The target was the addiction module toxin RelE, from Pseudomonadota.

Target sequence: MHIISRTKILQAQRDFTDCSGALEQWYRLTKRVQWQNFAEVKACFPAVDKVGDKYVFDVGGNKLRLIAAIHFNTGKVFVRAVMTHKAYDRGDWK

Starting antibody Fv, numbered sequentially along each chain: VH: QVQLVQSGAELKKPGASVKLSCKASGYTFTYYTISWVKQATGQGLEWIGEIFALHNLIYYNEKFKGRATLTADKSTSTAYMELRSLRSEDSAVYFCARAQFMIPFDIWGTGTTVTVSS VL: DIQMTQSPSSLSASVGDRVTITCKASDHNGYFLAWYQQKPGQAPRLLISGYSNRDTGVPSRFSGSGTGKDYTLTISSLQPEDFATYYCQQFAFFSRTFGGGTKVEIK

The predicted pose of the binder on its target:
């Protein structure tokens, strides 16, 4: 997938240094795959949820939520936000 | 029933190669990974590598990089591990195990004994 | 790679004893930790995933806890069928590392 944007991943790696490796691995796996549908996303990331038109990834052992839009037809992943699971549960990403 | 059926015991000489098989049944092979694990007699467990057949993604333990090769045949739902340049310390039971990335091994094969004797 | 230091390497205990096994990660592994039980001549069996979640059919006397680097498996009341070797495994970052194992023997 083509990931937009690496800048949000780099910022999250600075903000959440104990999850920096997990964010890097999410990025590297996602770059190496060509997902055709949600089932293929879930095969790579079993804890992923689809919430409305967004995809919510569990990163760093339930510490972080990575929120993305995925355009399967164009092979693009738009990173919208990376936050704590507490901030996510409050709805801070909506 | 979800199963991993492994190939039979192997007797090899030093410097030879071995190719082990792990046939999966009862689930969608391409939606799970297969890992390979070494256990020498009286020793602990050692992860060799992991393959995700759907996208041909392969990750190795650095210790086995260059000697181990993981492959898969999606049409037969079979994973393979080839180990080259065998030494006596390669004598072990080799397990295959099913997982997904960042998920533990929920299903294990029965193991294949490899004996390397001079 | 993250290394796992498991202790003790062996212990002797009696039926009914509380047994505690520890694993320390060399770096934060994101809580991607599991515990396995292995009996002689058998493949390992998954006990605990996500550092604290018991697998299907695992007795409630088995429990796991952890802090991101330090993890504990506890058997609250040891039973005869619990004499085995136990392994922790980290599986963060598309890499997997086992602890050295803990052999639990009858006293």
């Amino acid at each position: 997938m083509h990931i937009i944007s690496r800048t949000k991943i780099l910022q999250a790696q600075r903000d959440f240094t104990d999850c920096s490796g997990a964010l890097e691995q999410w990025y590297r796996l996602t770059k190496r795959v060509q997902w055709q549908n949600f089932a293929e996303v879930k095969a790579c990331f079993p804890a992923v949820d689809k919430v409305g038109d967004k995809y919510v990834f569990d990163v760093g052992g339930n510490k972080l939520r990575l929120i993305a839009a995925i355009h399967f037809n164009t092979g693009k992943v738009f990173v919208r936000a990376v936050m704590t699971h507490k901030a996510y549960d409050r709805g801070d990403w909506k | 029933q979800v199963q991993l059926v492994q190939s039979g015991a192997e007797l090899k000489k030093p410097g030879a190669s071995v190719k082990l098989s792990c046939k999966a049944s009862g689930y969608t092979f391409t939606y799970y990974t297969i890992s390979w694990v070494k256990q020498a007699t009286g020793q602990g467990l050692e992860w060799i590598g992991e393959i995700f057949a759907l996208h041909n993604l392969i990750y190795y333990n650095e210790k086995f990089k260059g000697r181990a090769t993981l492959t898969a045949d999606k049409s037969t739902s079979t994973a393979y591990m080839e180990l080259r340049s065998l030494r006596s310390e390669d004598s072990a039971v080799y397990f295959c195990a099913r997982a997904q990335f960042m998920i533990p091994f929920d299903i294990w094969g029965t193991g294949t004994t490899v004996t390397v004797s001079s | 790679d993250i290394q796992m230091t498991q202790s003790p390497s062996s212990l002797s205990a009696s039926v009914g004893d509380r047994v505690t096994i520890t694993c320390k990660a060399s770096d934060h592994n994101g809580y991607f930790l599991a515990w396995y039980q292995q009996k002689p001549g058998q493949a390992p069996r998954l006990l605990i995933s996500g550092y604290s979640n018991r697998d299907t059919g695992v007795p409630s006397r088995f429990s796991g806890s952890g802090t991101g680097k330090d993890y504990t498996l506890t058997i609250s009341s040891l039973q005869p069928e619990d004499f085995a070797t136990y392994y922790c495994q980290q599986f963060a970052f598309f890499s997997r590392t086992f602890g050295g194992g803990t052999k639990v023997e009858i006293k």

All structures and binding effects described here were predicted by computation, not measured in a laboratory.

The first candidate carried light-chain G30E/F32Y and ranked higher than the starting design. Both CDR-L1 positions had only grazed the target around Gly61. Glu30 now lay against target Ala22 and hydrogen-bonded to its backbone, while Tyr32 did the same at target Gly61. The added carboxylate and hydroxyl probably suited this exposed backbone. Both swaps were kept.

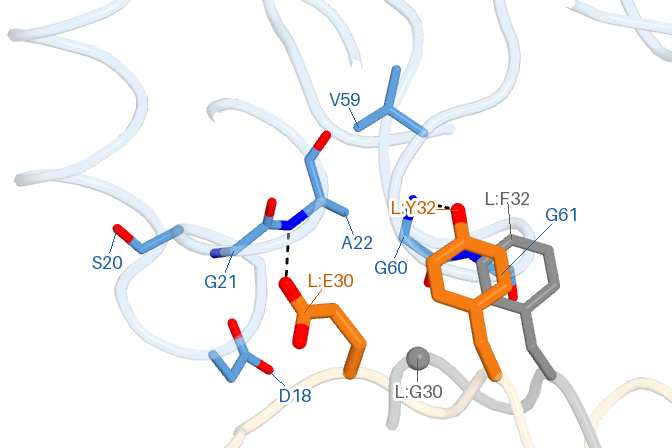
Light-chain G30E/F32Y near target Gly21, Ala22, Gly60 and Gly61, with old side chains gray, new ones orange and target residues blue. Each close-up shows one of several predicted models, with close polar atoms joined by dashes; the text goes by what most predictions agree on, which may be fewer bonds.

Heavy-chain Q100N with light-chain Y32A came out behind the best design so far in the prediction and was dropped. In CDR-H3, the shorter Asn100 kept the hydrogen bond to the backbone of target Ala43 but no longer reached Pro46, a contact that heavy-chain Ile103 also lost. Ala32 gave up the tyrosine's packing and hydrogen bond at target Gly61. Either shortening could have been responsible.

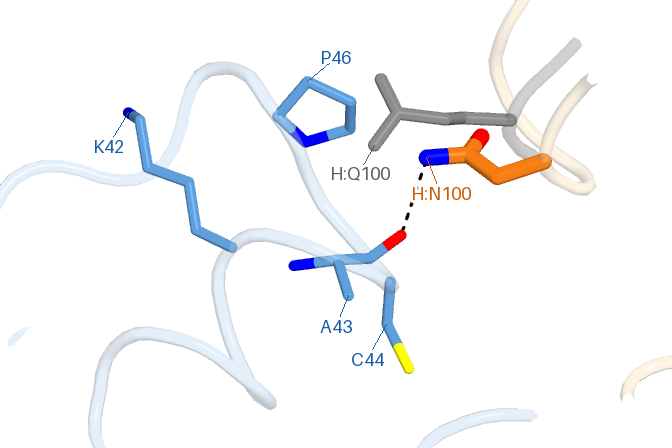
Heavy-chain Q100N beside target Ala43 and Pro46.

A candidate combining heavy-chain Q100H and light-chain N29I ranked far lower and was discarded. Gln100 had engaged target Ala43 and Pro46, whereas Asn29 in CDR-L1 had only brushed target Asp18. The altered antibody could not be placed reliably on the target, so there were no new contacts to explain the fall.

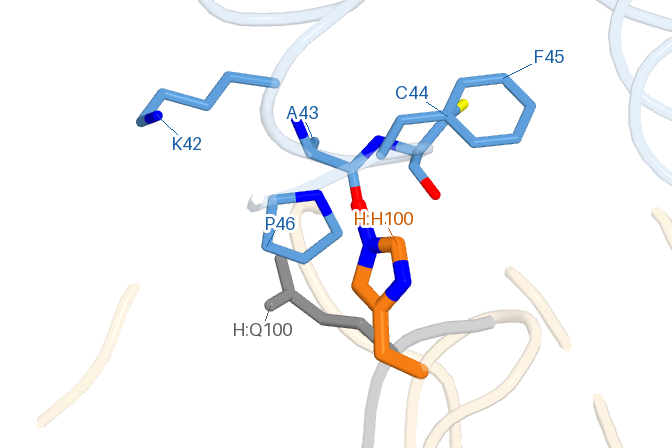
Heavy-chain Q100H with target Ala43, Phe45 and Pro46.

With heavy-chain H55F/M102F, the antibody was expected to be a stronger binder. In CDR-H2, Phe55 retained the histidine's contacts with target Val33 and Gln34 and added Trp35 and Cys44. In CDR-H3, Met102 had skimmed target Gln25, while Phe102 rested against target Phe45. The nonpolar rings plausibly covered this largely hydrophobic surface more fully, and both were carried forward.

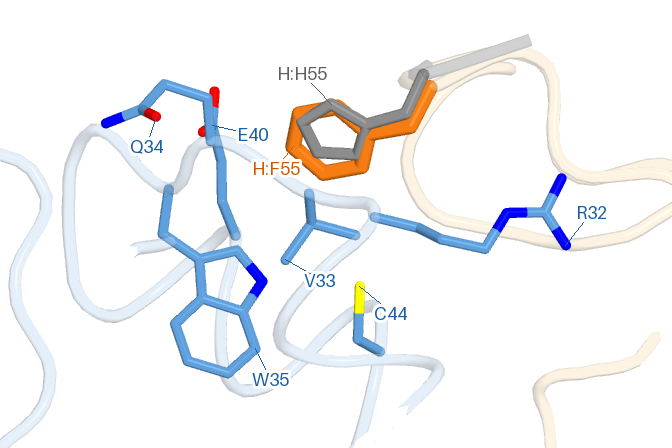
Heavy-chain H55F among target Val33, Gln34, Trp35 and Cys44.

Heavy-chain L54I/N56G, both in CDR-H2, ranked lower and was set aside. Ile54 met target Glu40 as leucine had, and position 56 made no lasting contact in either form, so the local contacts did not explain the result. Elsewhere, light-chain Tyr32 lost its hydrogen bond to target Gly61 and heavy-chain Phe55 left target Gln34, although other residues gained contacts with target Arg28, Leu29 and Ala43.

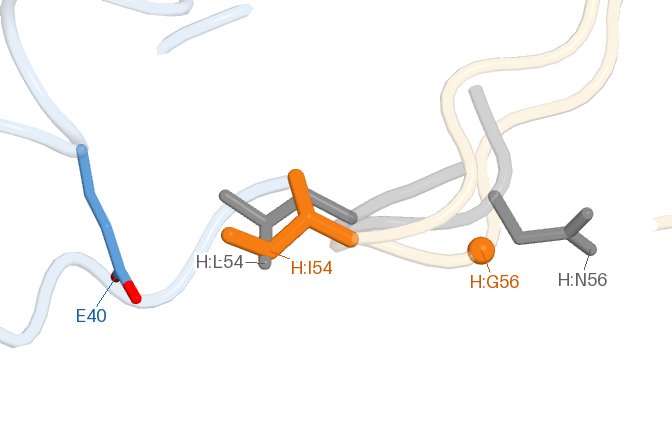
Heavy-chain L54I/N56G next to target Glu40.

The next candidate joined heavy-chain F101P to light-chain A92L/F93G and came out ahead in the prediction. Pro101 in CDR-H3 covered target Leu29 and Cys44 as phenylalanine had. In CDR-L3, Leu92 reached target Gly21 and Ala22, which alanine had not, while Gly93 gave up the ring's packing on Gly21 and Gln25. Light-chain Tyr32 gained contact with target Ala22 and Gly60, including a hydrogen bond to the Gly60 backbone, though heavy-chain Phe55 lost target Gln34 and light-chain Phe94 lost target Gln25. Moving bulk from position 93 to 92 may have let the light chain settle closer, and proline may have stiffened its loop. All three swaps were kept.

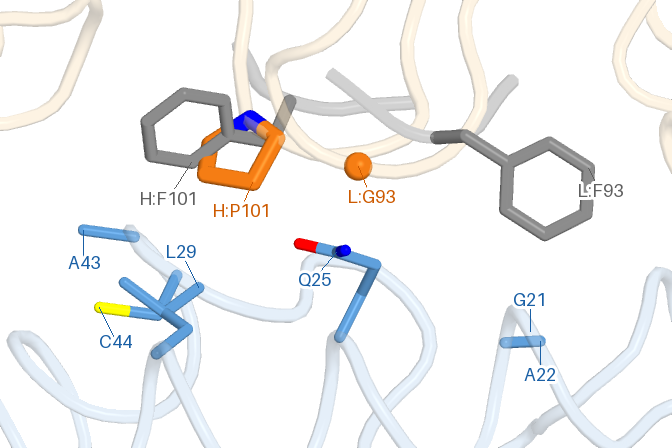
Heavy-chain F101P and light-chain F93G with target Gly21, Gln25, Leu29 and Cys44.

A weaker binder was expected from heavy-chain F55M/Y59H, and these CDR-H2 swaps were not retained. Met55 kept the ring's target partners, Val33, Trp35 and Cys44, and added Glu40. His59 still hydrogen-bonded to target Arg32 but lacked the tyrosine's packing against it. That loss, or the greater flexibility of methionine, may have been the cost.

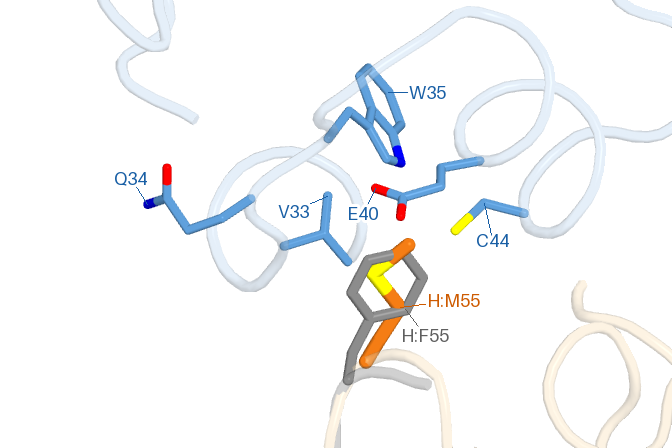
Heavy-chain F55M among target Val33, Trp35, Glu40 and Cys44.

Heavy-chain F55S/F102H together with light-chain Y32H fell far behind in the prediction and was rejected. No dependable bound structure emerged. The swaps put polar side chains where phenylalanines had covered target Val33, Trp35, Cys44 and Phe45, and removed the tyrosine that bonded to the backbone of target Gly60 and Gly61. Several anchors were probably weakened at once.

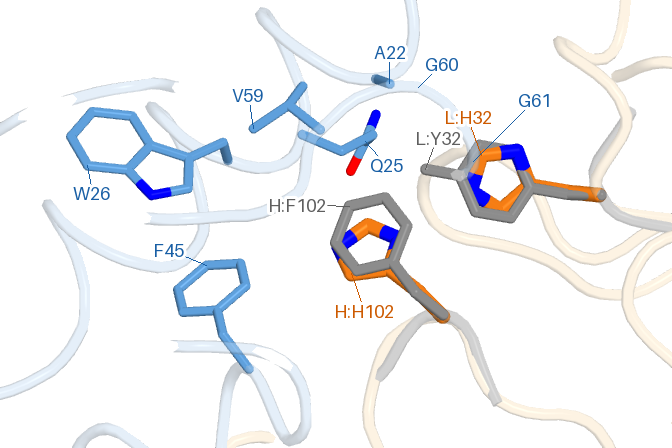
Heavy-chain F102H and light-chain Y32H, overlaid on the earlier design's pose, near target Ala22, Phe45, Gly60 and Gly61.

The candidate with heavy-chain F55V/L57Q/Q100W ranked far lower and was discarded. Its position on the target was too uncertain to assign contacts. Valine may have been too short for the patch that Phe55 had covered, and the other swaps may have disturbed CDR-H2 Leu57's packing on target Arg32 and Gln100's hydrogen bond to target Ala43. These effects could not be separated.

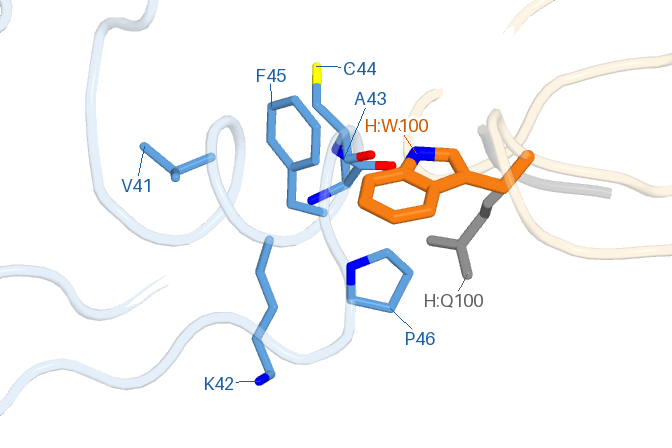
Heavy-chain Q100W, overlaid on the earlier design's pose, beside target Lys42, Ala43 and Pro46.

Pairing heavy-chain Y59H with light-chain E30K was expected to give a weaker binder, so the best design so far stood. His59 again kept the hydrogen bond to target Arg32 without the packing. Glu30 had nestled against target Asp18, Cys19 and Gly21 and bonded to the backbone of Ser20, Gly21 and Ala22, whereas Lys30 found no steady partner. Free backbone NH groups at the start of a helix, as here, generally welcome a carboxylate, which likely made lysine a poor match.

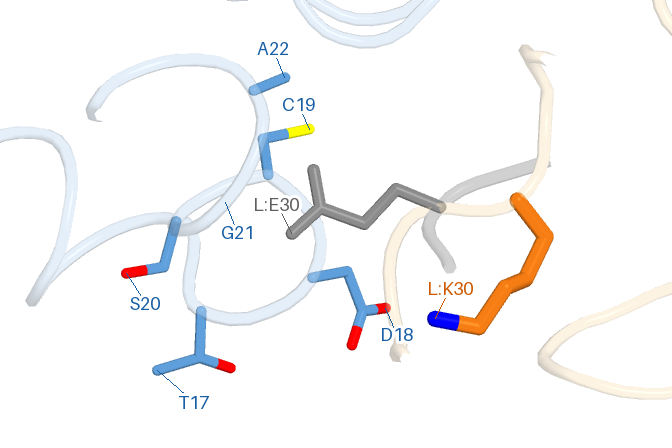
Light-chain E30K alongside target Asp18, Ser20, Gly21 and Ala22.

Heavy-chain Y31M/F55M plus light-chain Y32M came out far behind in the prediction and was not kept. In CDR-H1, Met31 held target Ala43 but lost Ala39, while Met55 again preserved its contacts and added target Glu40. Met32 touched only target Gly60, losing Ala22 and the hydrogen bonds to the Gly60 and Gly61 backbone. Flexible methionines seemed to be poor substitutes for this set of rings.

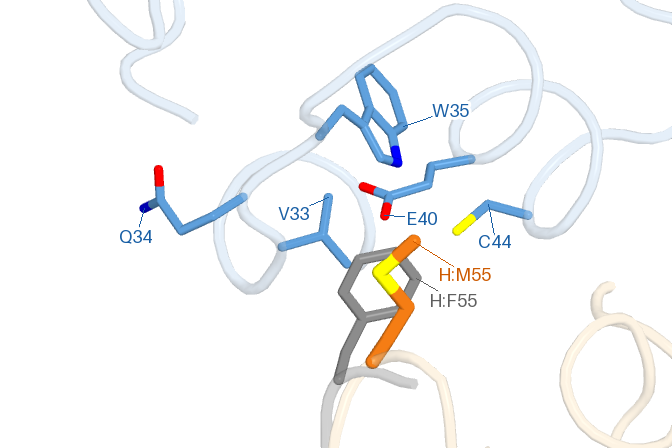
Heavy-chain F55M facing target Val33, Trp35, Glu40 and Cys44.

A candidate bearing heavy-chain F52G and light-chain Y32W/G93N was expected to be a much weaker binder and was dropped. Glycine erased the packing of CDR-H2 Phe52 on target Ala43 and Cys44. Trp32 still lay on target Ala22 and Gly60 but made none of the tyrosine's hydrogen bonds, and light-chain Leu92 lost target Gly21. Gains that included Asn93 settling against target Gln25 apparently did not compensate.

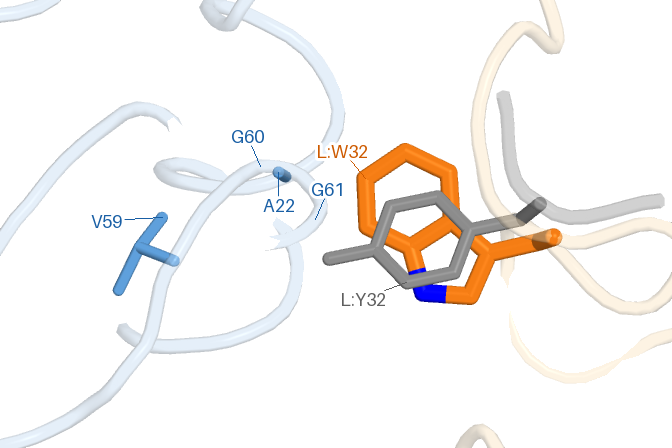
Light-chain Y32W near target Ala22, Gly60 and Gly61.

Heavy-chain F52V/P101S ranked lower and was left out. Like glycine, Val52 failed to reach target Ala43 and Cys44, suggesting that this position needed a large side chain. Ser101 traded the proline's contacts with target Leu29 and Cys44 for Phe45, which may also have hurt. Other residues picked up contacts with target Gln25 and Cys44 without offsetting the loss.

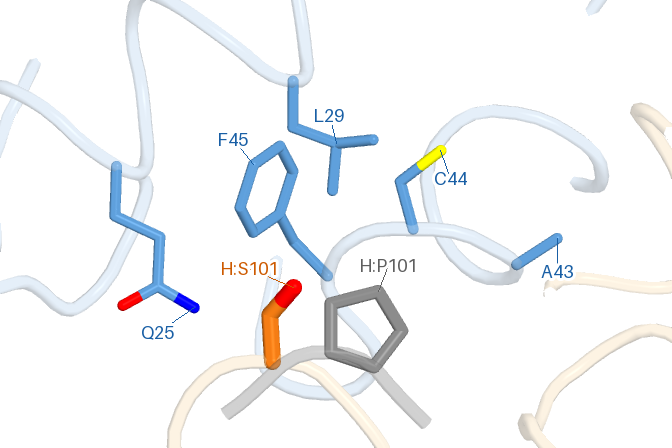
Heavy-chain P101S with target Leu29, Cys44 and Phe45.

Heavy-chain Y59W/I103Q with light-chain Y31G came out ahead in the prediction, and all three swaps were adopted. The direct contacts did not explain this: Tyr59 had engaged target Arg32, Ile103 in CDR-H3 target Pro46, and Tyr31 in CDR-L1 target Lys63, yet none of their replacements touched the target consistently. The benefit may have been indirect. Heavy-chain Phe102 gained target Leu29, and light-chain Tyr32 gained packing and a hydrogen bond at target Gln25, although it lost its bond to Gly61 and light-chain Leu92 left target Ala22.

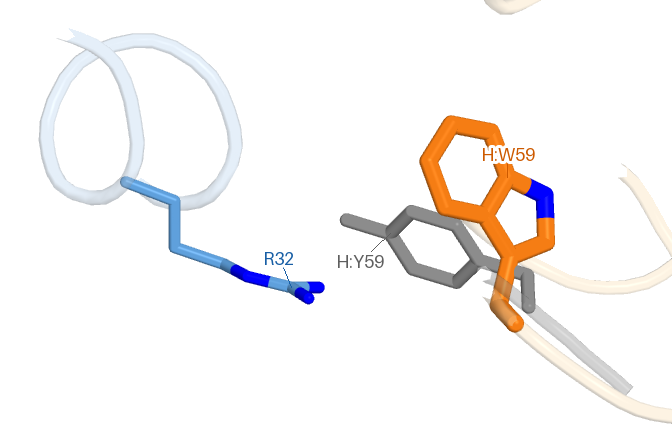
Heavy-chain Y59W beside target Arg32.

The candidate with heavy-chain Q100Y and light-chain Y32S/G93L ranked about level with the best design so far and was not adopted. Ser32 lost all of the tyrosine's contacts with target Ala22, Gln25 and Gly60. However, Tyr100 covered target Ala43 as well as Pro46, and Leu93 added packing on target Glu24 and Gln25 while keeping its backbone hydrogen bond to Gln25. Heavy-chain Phe55 also reached target Glu40, and light-chain Glu30 bonded to the backbone of target Ser20. Gains and losses may have cancelled out.

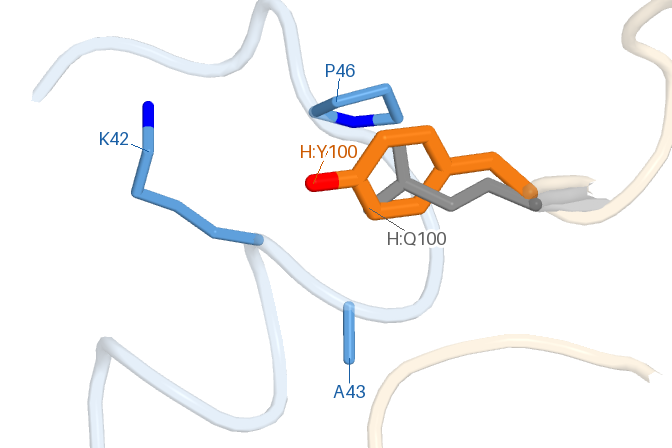
Heavy-chain Q100Y near target Lys42, Ala43 and Pro46.

The best design overall carried heavy-chain H55F/Y59W/F101P/M102F/I103Q and light-chain G30E/Y31G/F32Y/A92L/F93G. It ranked far higher than the starting design, and its interface was predicted with confidence.

Its sequence was: VH: QVQLVQSGAELKKPGASVKLSCKASGYTFTYYTISWVKQATGQGLEWIGEIFALFNLIWYNEKFKGRATLTADKSTSTAYMELRSLRSEDSAVYFCARAQPFQPFDIWGTGTTVTVSS VL: DIQMTQSPSSLSASVGDRVTITCKASDHNEGYLAWYQQKPGQAPRLLISGYSNRDTGVPSRFSGSGTGKDYTLTISSLQPEDFATYYCQQFLGFSRTFGGGTKVEIK

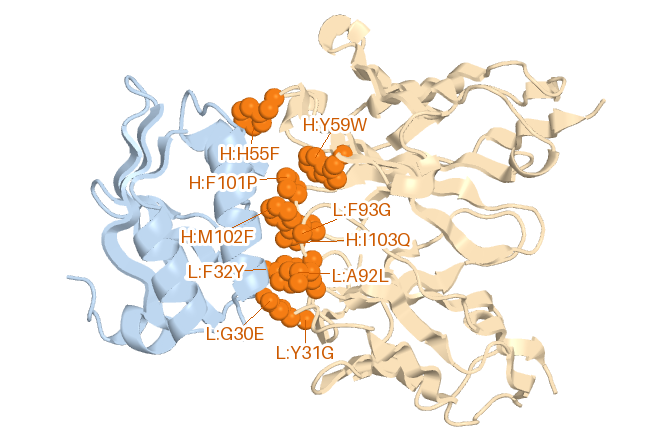
The whole final complex, with the target pale blue, the binder pale orange and side chains that differ from the start as orange spheres.

Against this target, the predictions favored nonpolar heavy-chain side chains over the hydrophobic surface: Phe52 on target Ala43 and Cys44, Phe55 on target Val33, Trp35 and Cys44, Pro101 on target Leu29 and Cys44, and Phe102 on target Gln25, Leu29 and Phe45. Around them, heavy-chain Tyr31, Leu54, Leu57 and Gln100 met target Ala39, Glu40, Arg32 and Pro46, respectively.

On the light chain, they favored hydrogen-bond partners for exposed backbone, with an acidic Glu30 at target Gly21 and Ala22 and a hydroxyl-bearing Tyr32 at target Gly60. Nonpolar Leu92 covered target Gly21, and Phe94 covered target Gln25, Arg28 and Leu29.

The predictions disfavored candidates that shrank heavy-chain Phe52, replaced heavy-chain Phe55 with a nonaromatic residue or reversed the charge of light-chain Glu30. Replacing light-chain Tyr32 or heavy-chain Gln100 broke even only in a candidate that added packing on target Glu24, Gln25 and Ala43. Because swaps always came in groups, these preferences for individual positions remained inferences.